# Designing a minibinder for flagellar assembly factor FliW

The target is flagellar assembly factor FliW from Pseudomonadota.

Target sequence: MQAMTQQTTTAPASQTISDNQGASMMSEPMHSDVSHKDGATLTFNTRFGTVELREDRLLEFPQGLFGFRECTQFGLAKLPSVEGSPLLLLQCVNQPSIAFLVADPSQLGVDITKDDISEALAETSMSASDTQFLTILTLYDQGDSYYLTANLKAPVLINSANRTGQQFIFSNKSYSTQHKL

Starting binder sequence: MARRKTLREYARELLEFLRRRLRREGLRFRPGSPAVYDPAAALGIDPEDEEDYEEYYREAFREFFEASIER

Predicted structure:
């Protein structure tokens, strides 16, 4: 618990004595252990392989994702082991073991109506040109076969203008959380 | 020369990669279990019934993933 911070109006303000002992920099409290230099790349060893995120492209999720409300910082990465893939990882920075398989719904051959898209943009106060929709996928291993499902009901919306994200629930009851691809 | 891969072919490549990494540790996915998991989708719970949705999914995520792996 370090946020502290409410009382602080100054950026590096916490001028505590012992903290400044070794602190050549400041403000690495929450995000602290992962300090970077030289191109600002974060590296994570994950079950998907080595995932690299650019620090200047990190996304803030002020409300996290459903079931993961404490995961408030993510990066979007390519799969390290599958070149050219439309499948991407939404990698949590706070808890490196947490990542979600996602894809642009336009790559999935699914039907999401323009009215539903417009409603989501209006309810989140986002413009279409700044918004990336991402669909969370589940991959099932059935031994001799495999399949994917798509959560069409609750996509992730990323606002490129301010680098934030949120998970949104369509009001349309016909969308499945387990749409088979 | 190579034709464009389908979404299913990309998913297969990912699955084979994940299988290979587990095999190096003497593990495999349990057939029929999710190899990559969205807890909301896997349980079929309507996200509009949100009262216990968050708590339930947080606790279920790890349990479902760990149950999908066996020696």
């Amino acid at each position: 618990m370090q946020a502290m911070t409410q009382q602080t109006t100054t950026a590096p303000a916490s001028q505590t004595i012992s903290d400044n002992q070794g602190a050549s920099m400041m403000s690495e409290p929450m995000h602290s252990d992962v300090s970077h230099k030289d191109g600002a790349t974060l590296t994570f060893n994950t079950r998907f392989g080595t995932v690299e995120l650019r620090e200047d492209r990190l996304l803030e999720f002020p409300q996290g994702l459903f079931g993961f409300r404490e995961c408030t910082q993510f990066g979007l990465a390519k799969l390290p082991s599958v070149e050219g893939s439309p499948l991407l990882l939404l990698q949590c920075v706070n808890q490196p073991s947490i990542a979600f398989l996602v894809a642009d719904p336009s790559q999935l051959g699914v039907d999401i109506t323009k009215d539903d898209i417009s409603e989501a943009l209006a309810e989140t106060s986002m413009s279409a040109s700044d918004t990336q929709f991402l669909t969370i996928l589940t991959l099932y291993d059935q031994g001799d076969s495999y399949y994917l499902t798509a959560n069409l009901k609750a996509p992730v919306l990323i606002n490129s203008a301010n680098r934030t994200g949120q998970q949104f629930i369509f009001s349309n009851k016909s969308y499945s959380t387990q749409h088979k691809l | 020369m190579a034709r464009r891969k389908t979404l299913r072919e990309y998913a297969r490549e990912l699955l084979e990669f994940l299988r290979r990494r587990l095999r190096r540790e003497g593990l495999r996915f349990r057939p029929g279990s999710p190899a990559v998991y969205d807890p909301a989708a896997a349980l079929g719970i309507d996200p509009e019934d949100e009262e216990d949705y968050e708590e339930y999914y947080r606790e279920a995520f790890r349990e479902f993933f760990e149950a999908s792996i066996e020696r």

All structures and changes in binding described here are computed predictions, not measurements.

## 1. L14Y+A41S+E54D

Problem: Rate L14Y+A41S+E54D against the starting design: is it predicted to help, hurt or be neutral?

Solution: It is predicted to help, and it becomes the template, the best design so far. In the binder's first helix, Leu14 rests against target Phe48, Leu79, Leu101 and Leu139. Tyr14 keeps Leu79, reaches Pro80 and Val82, and hydrogen bonds to the Phe48 backbone. Binder Ser41 adds a hydrogen bond to the backbone of target Thr177, while the shorter Asp54 preserves the salt bridge to target Arg69. The new hydrogen bonds plausibly contribute, but the credit cannot be divided among the edits.

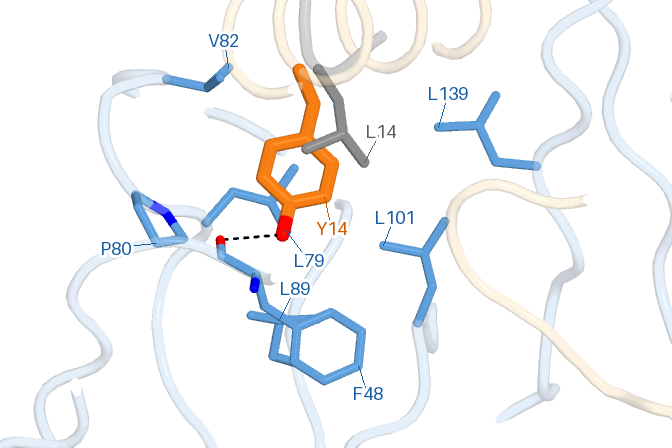
L14Y near target Phe48, Leu79, Pro80 and Val82, with the old side chain gray, the new one orange and target residues blue. The close-ups each come from a single predicted structure, whose polar contacts are dashed; some don't hold up in repeat predictions, and the text doesn't count them.

## 2. R19Q+R20F+P34A

Problem: Does predicted binding get worse or better with R19Q+R20F+P34A?

Solution: Most likely neither, so the template stays. In the first helix, Gln19 replaces Arg19's salt bridge to target Asp141 with a hydrogen bond and loses the bond to the target's Gly143 backbone. Binder position 20 makes no lasting contact either way, and loop residue Ala34 meets target Tyr140 as proline does. The salt bridge seems dispensable, at least in this combination.

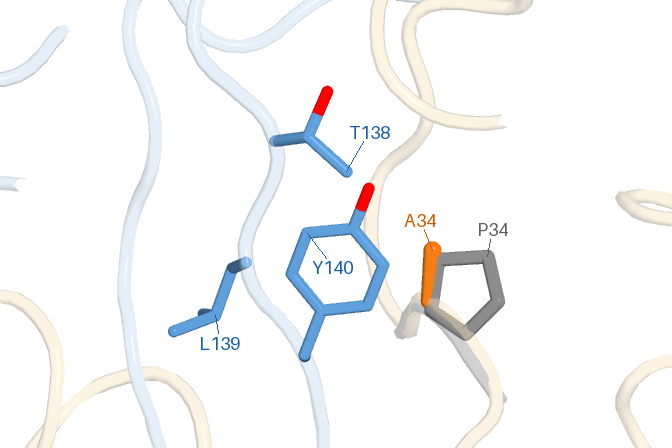
P34A beside target Thr138, Leu139 and Tyr140.

## 3. F61W

Problem: Could F61W weaken the predicted interaction with the target?

Solution: Unlikely; it should strengthen it, and this variant becomes the template. Phe61, in the binder's third helix, lies against target Phe68 and Ile98. Tryptophan keeps both and extends to target Phe100, which binder Val36 now touches too. The larger ring probably fills this hydrophobic patch more completely.

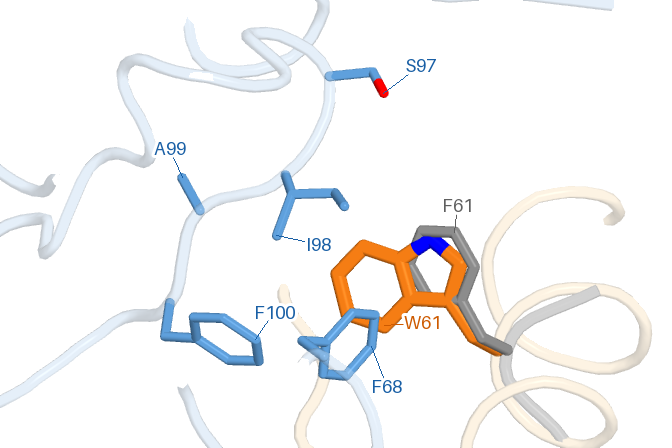
F61W among target Phe68, Ile98 and Phe100.

## 4. G44R+R58T+E70M

Problem: What is the expected binding outcome of G44R+R58T+E70M relative to the template?

Solution: Binding is likely much impaired, and the edits are dropped. Arg58, in the third helix, lies along target Gly67 and Phe68 and forms a salt bridge with target Glu70. Short, neutral threonine does neither. The binder's new Arg44 and Met70 find no stable partner. Losing Arg58 is the visible cost, though replacing Gly44 may also strain its loop.

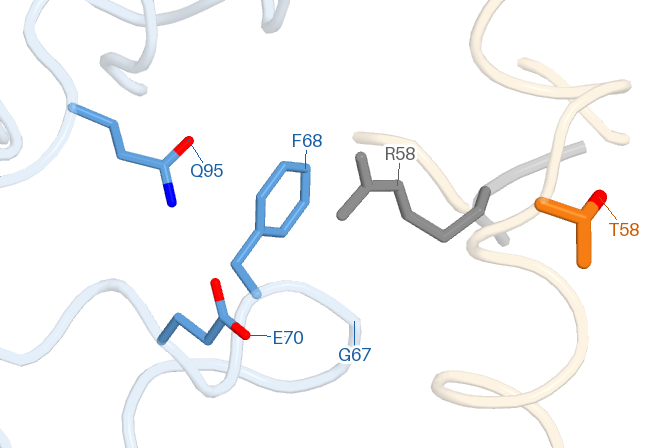
R58T near target Gly67, Phe68, Glu70 and Gln95.

## 5. S33V+V36L+E70R

Problem: Rate S33V+V36L+E70R: is it predicted to help, hurt or be neutral?

Solution: It is predicted to hurt badly, so the template stands. Binder Ser33 and Val36 belong to a loop that pairs, backbone to backbone, with a target strand. Val33 loses the hydrogen bond to target Asp141. Leu36 keeps the one to target Leu139, but its side chain shifts from Phe100 and Leu101 to Phe48 and Leu139. Binder Arg70 makes no lasting contact. Extra bulk may disturb the pairing, though neither loop edit is tested alone.

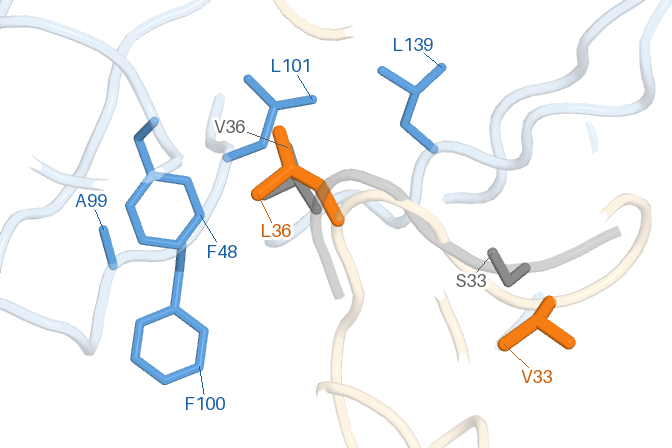
V36L and S33V with target Phe48, Phe100, Leu101 and Leu139.

## 6. A35L

Problem: Can you tell whether predicted binding gets worse or better with A35L?

Solution: Much worse, most likely, and the template keeps Ala35. In the same loop, Leu35 retains the backbone bond to target Leu139 and adds side-chain contact with Leu139 and Asp141. However, binder Ser33 loses its backbone bond to target Asp141. Leucine probably crowds the paired segment, costing more than its added contact is worth.

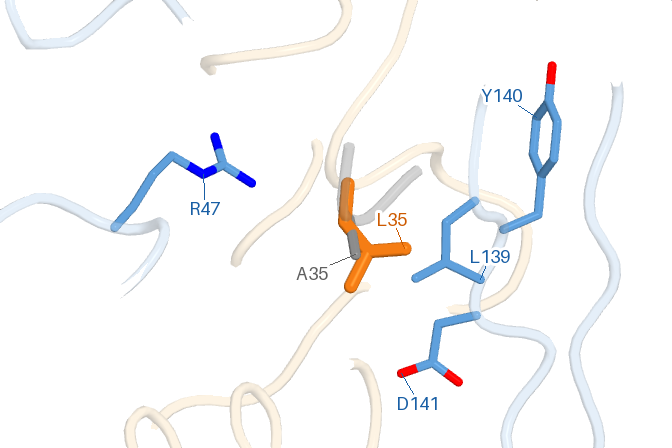
A35L near target Arg47, Leu139, Tyr140 and Asp141.

## 7. F65I

Problem: Could F65I weaken the modelled interaction?

Solution: Yes, it likely weakens it greatly, and it is not kept. Phe65, in the third helix, covers target Arg47 and Phe48 and takes part in a backbone hydrogen bond with Arg47. Isoleucine only rests against Arg47. The lost contacts may not be the whole explanation: isoleucine branches close to the backbone, which suits helices poorly and could shift this one.

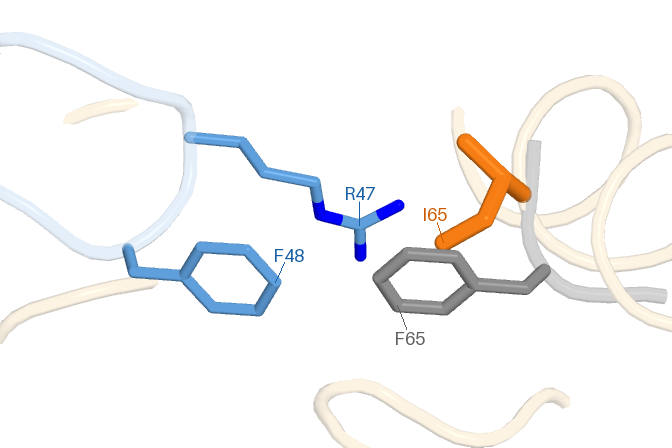
F65I beside target Arg47 and Phe48.

## 8. E13K+L27F+F65R

Problem: Report the expected binding of E13K+L27F+F65R relative to the template.

Solution: It is likely far weaker, leaving the template unchanged. Binder Lys13 touches target Val82 just as glutamate does, and position 27 has no stable target contact before or after. Binder Arg65 gives up phenylalanine's contacts and brings a positive charge close to target Arg47. Repulsion is a reasonable suspect, although the other edits could affect the binder's fold.

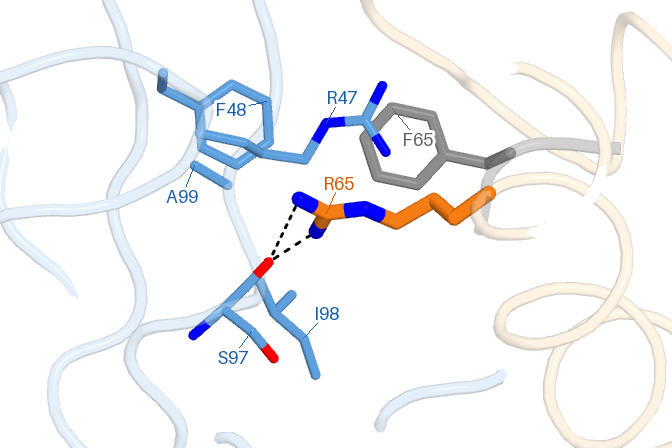
F65R near target Arg47, Phe48 and Ile98.

## 9. R8Y+L18I+P31I

Problem: Is R8Y+L18I+P31I predicted to help, hurt or be neutral?

Solution: It is predicted to hurt substantially and is set aside. In the first helix, Tyr8 lies against target Tyr146 and Leu181 but loses Arg8's hydrogen bond to the Leu181 backbone. Leu181 ends the target sequence, so a positive side chain may suit its terminal carboxylate. Binder Ile18 still meets target Phe48, and loop residue Ile31 gains target Gln142. These modest changes do not clearly explain so large a drop.

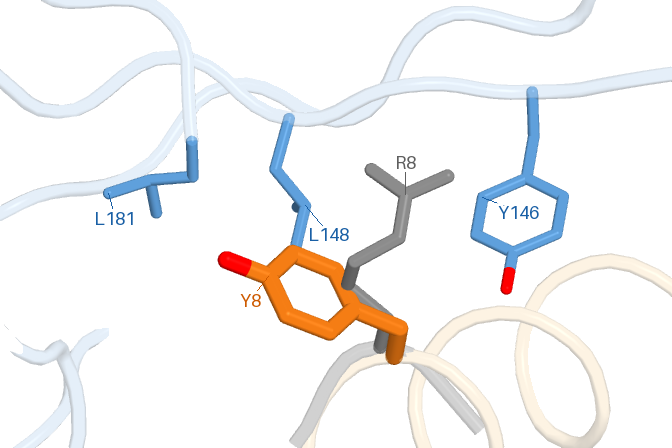
R8Y with target Tyr146, Leu148 and Leu181.

## 10. L27I+P47Y+F65H

Problem: Does modelled binding get worse or better with L27I+P47Y+F65H?

Solution: Far worse, most likely, so none of these edits carries forward. Binder Pro47 sits against target Ile169, whereas Tyr47 only grazes Ile169 and Lys153. The more polar His65 leaves target Phe48 and scarcely reaches target Arg47. Binder Ile27 makes no lasting contact. Either loosened site could contribute, and removing proline may also make its loop more flexible.

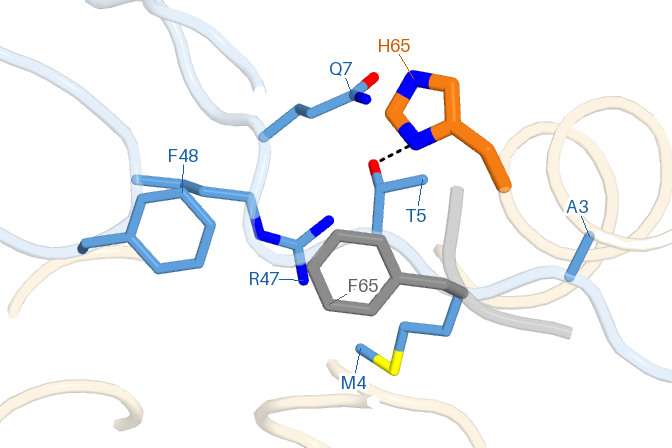
F65H near target Arg47 and Phe48.

## 11. F17Y+S33A+F65L

Problem: Could F17Y+S33A+F65L weaken predicted binding?

Solution: Unlikely; it should strengthen it, and this variant is the new template. In the first helix, Tyr17 keeps phenylalanine's contacts with target Gly49, Pro80 and Ser81 and adds a hydrogen bond to the Thr50 backbone. Binder Arg21 also gains a bond to target Thr50. Small Ala33 preserves the loop's backbone pairing with target Asp141.

Leu65 only brushes target Arg47 and Ser97, so the ring at binder position 65 is not essential here. Leucine may be tolerated because it is uncharged and fits a helix better than isoleucine. The bonds to Thr50 are a plausible source of the gain, but no edit is isolated.

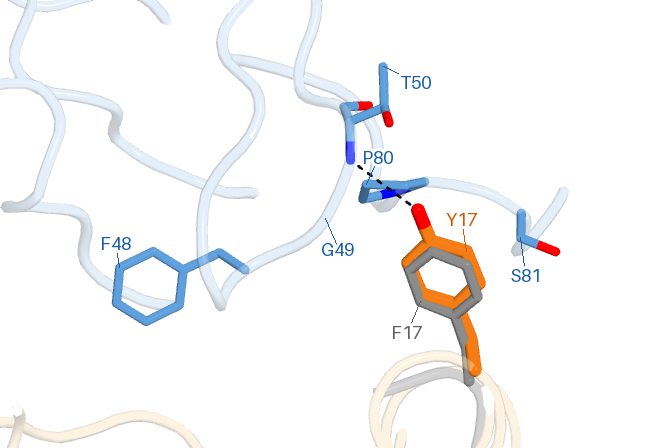
F17Y among target Gly49, Thr50, Pro80 and Ser81.

## 12. L7K+I45D+Y53T

Problem: What binding outcome is expected for L7K+I45D+Y53T relative to the template?

Solution: Binding is likely severely impaired, and the variant is discarded. Its placement on the target is too uncertain for new contacts to be described. In the template, binder Leu7 nestles against target Leu87, Leu108 and Leu148, and binder Ile45 against target Phe66, Lys153, Ala154 and Ile169. Putting charges into both largely hydrophobic sites probably undermines them. Binder Tyr53 hardly reaches the target, though its replacement could affect the fold.

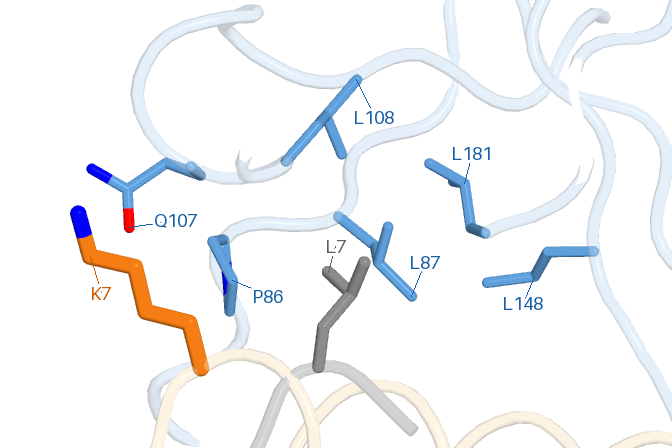
L7K, laid onto the template's pose, near target Leu87, Leu108 and Leu148.

## 13. A60L

Problem: Rate the predicted effect of A60L: helpful, harmful or neutral?

Solution: It is predicted to be very harmful, so Ala60 stays. Neither side chain at this third-helix position makes lasting contact with the target. Yet binder Ile45 loses its hold on target Phe66, Lys153 and Ala154. The effect appears indirect, perhaps because leucine crowds the binder's own structure and displaces that loop.

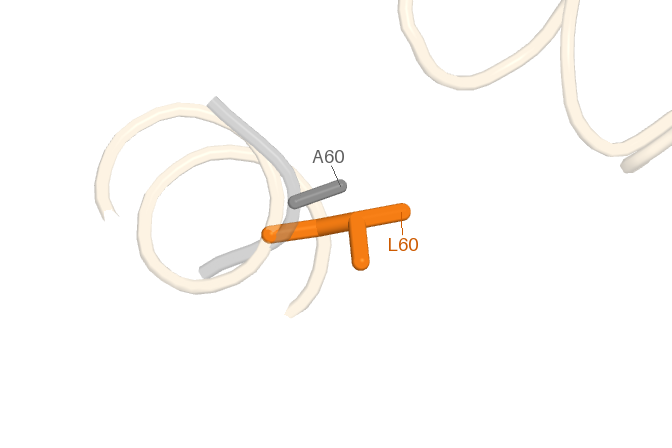
A60L, with no target residue close enough to be drawn.

## 14. P34D+P47N+F64P

Problem: Is binding expected to get worse or better with P34D+P47N+F64P?

Solution: Much worse, most likely, and the template is retained. In this template, binder Phe64 covers target Arg47 and Phe48 and shares a backbone hydrogen bond with Arg47. Pro64 loses all of this and probably distorts the third helix, since proline cannot donate a backbone hydrogen bond. Binder Asp34 still meets target Tyr140, while Asn47 has a looser grip on target Ile169 than proline does. Pro64 is the leading suspect, though it is not tested alone.

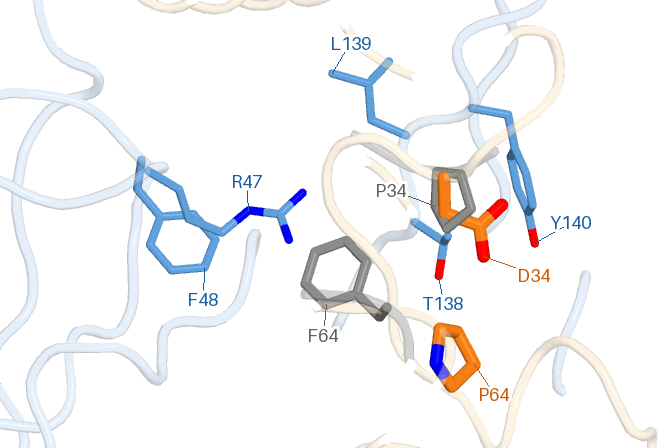
P34D and F64P with target Arg47, Phe48 and Tyr140.

## 15. R21D+V36F+Y37H

Problem: Could R21D+V36F+Y37H weaken the predicted interaction?

Solution: Yes, it likely weakens it sharply, and the edits are not adopted. In the first helix, Asp21 loses arginine's hydrogen bonds to target Thr46 and Thr50. Binder Phe36 reaches further than valine, adding target Leu89, Ala99 and Phe100, but nearby Ala33 loses its backbone bond to target Asp141, and Ala35 its bond to target Arg47. Binder position 37 remains marginal. As with Leu36, bulk may unsettle the loop, though the loss of Arg21 could matter as much.

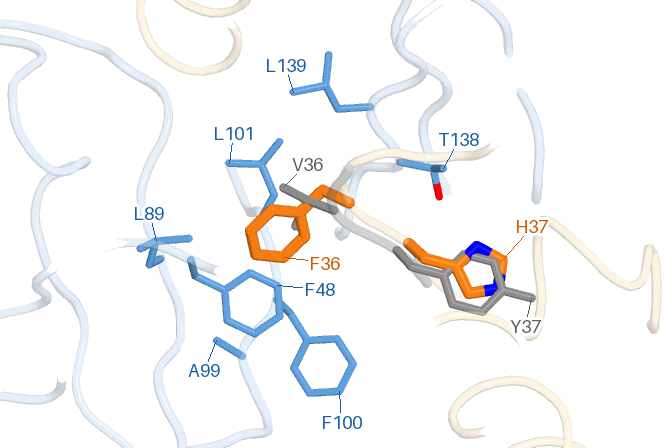
V36F and Y37H near target Phe48, Leu89, Phe100 and Leu101.

## The best design and what FliW favors

Variant 11 is the best overall, carrying L14Y+F17Y+S33A+A41S+E54D+F61W+F65L. It is predicted to bind far better than the starting design, with a confidently modelled interface.

Final binder sequence: MARRKTLREYAREYLEYLRRRLRREGLRFRPGAPAVYDPASALGIDPEDEEDYDEYYREAWREFLEASIER

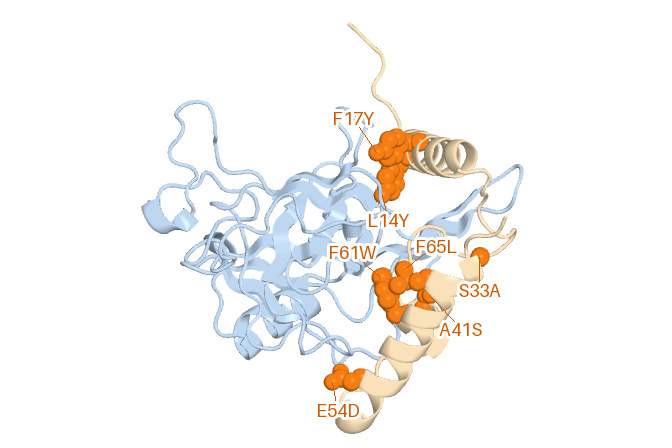
The whole final complex, with the target pale blue, the binder pale orange and side chains that differ from the start as orange spheres.

Along the binder's first helix, the predictions favor hydrophobic Leu7 against target Leu87, Leu108 and Leu148, and tyrosines at 14 and 17 that combine ring contact near target Pro80 with hydrogen bonds to the target backbone. Binder Arg8 and Arg21 supply further hydrogen bonds and appear worth keeping.

In the loop that pairs with target Leu139 and Asp141, they favor compact residues: alanine or serine at 33, alanine at 35 and valine at 36. Further along, binder Ile45 and Pro47 provide nonpolar contact around target Ile169.

In the third helix, they favor large, aromatic Trp61 against target Phe68, Ile98 and Phe100, and Phe64 over target Arg47 and Phe48. Binder Asp54 and Arg58 complement the charges of target Arg69 and Glu70.

The clearest predicted liabilities, each tested alone, are leucine at binder position 35 or 60 and isoleucine at 65. Combined edits also argue against charges in the hydrophobic sites, positive charge beside target Arg47, proline within the third helix, and extra bulk in the paired loop, even where it adds contact.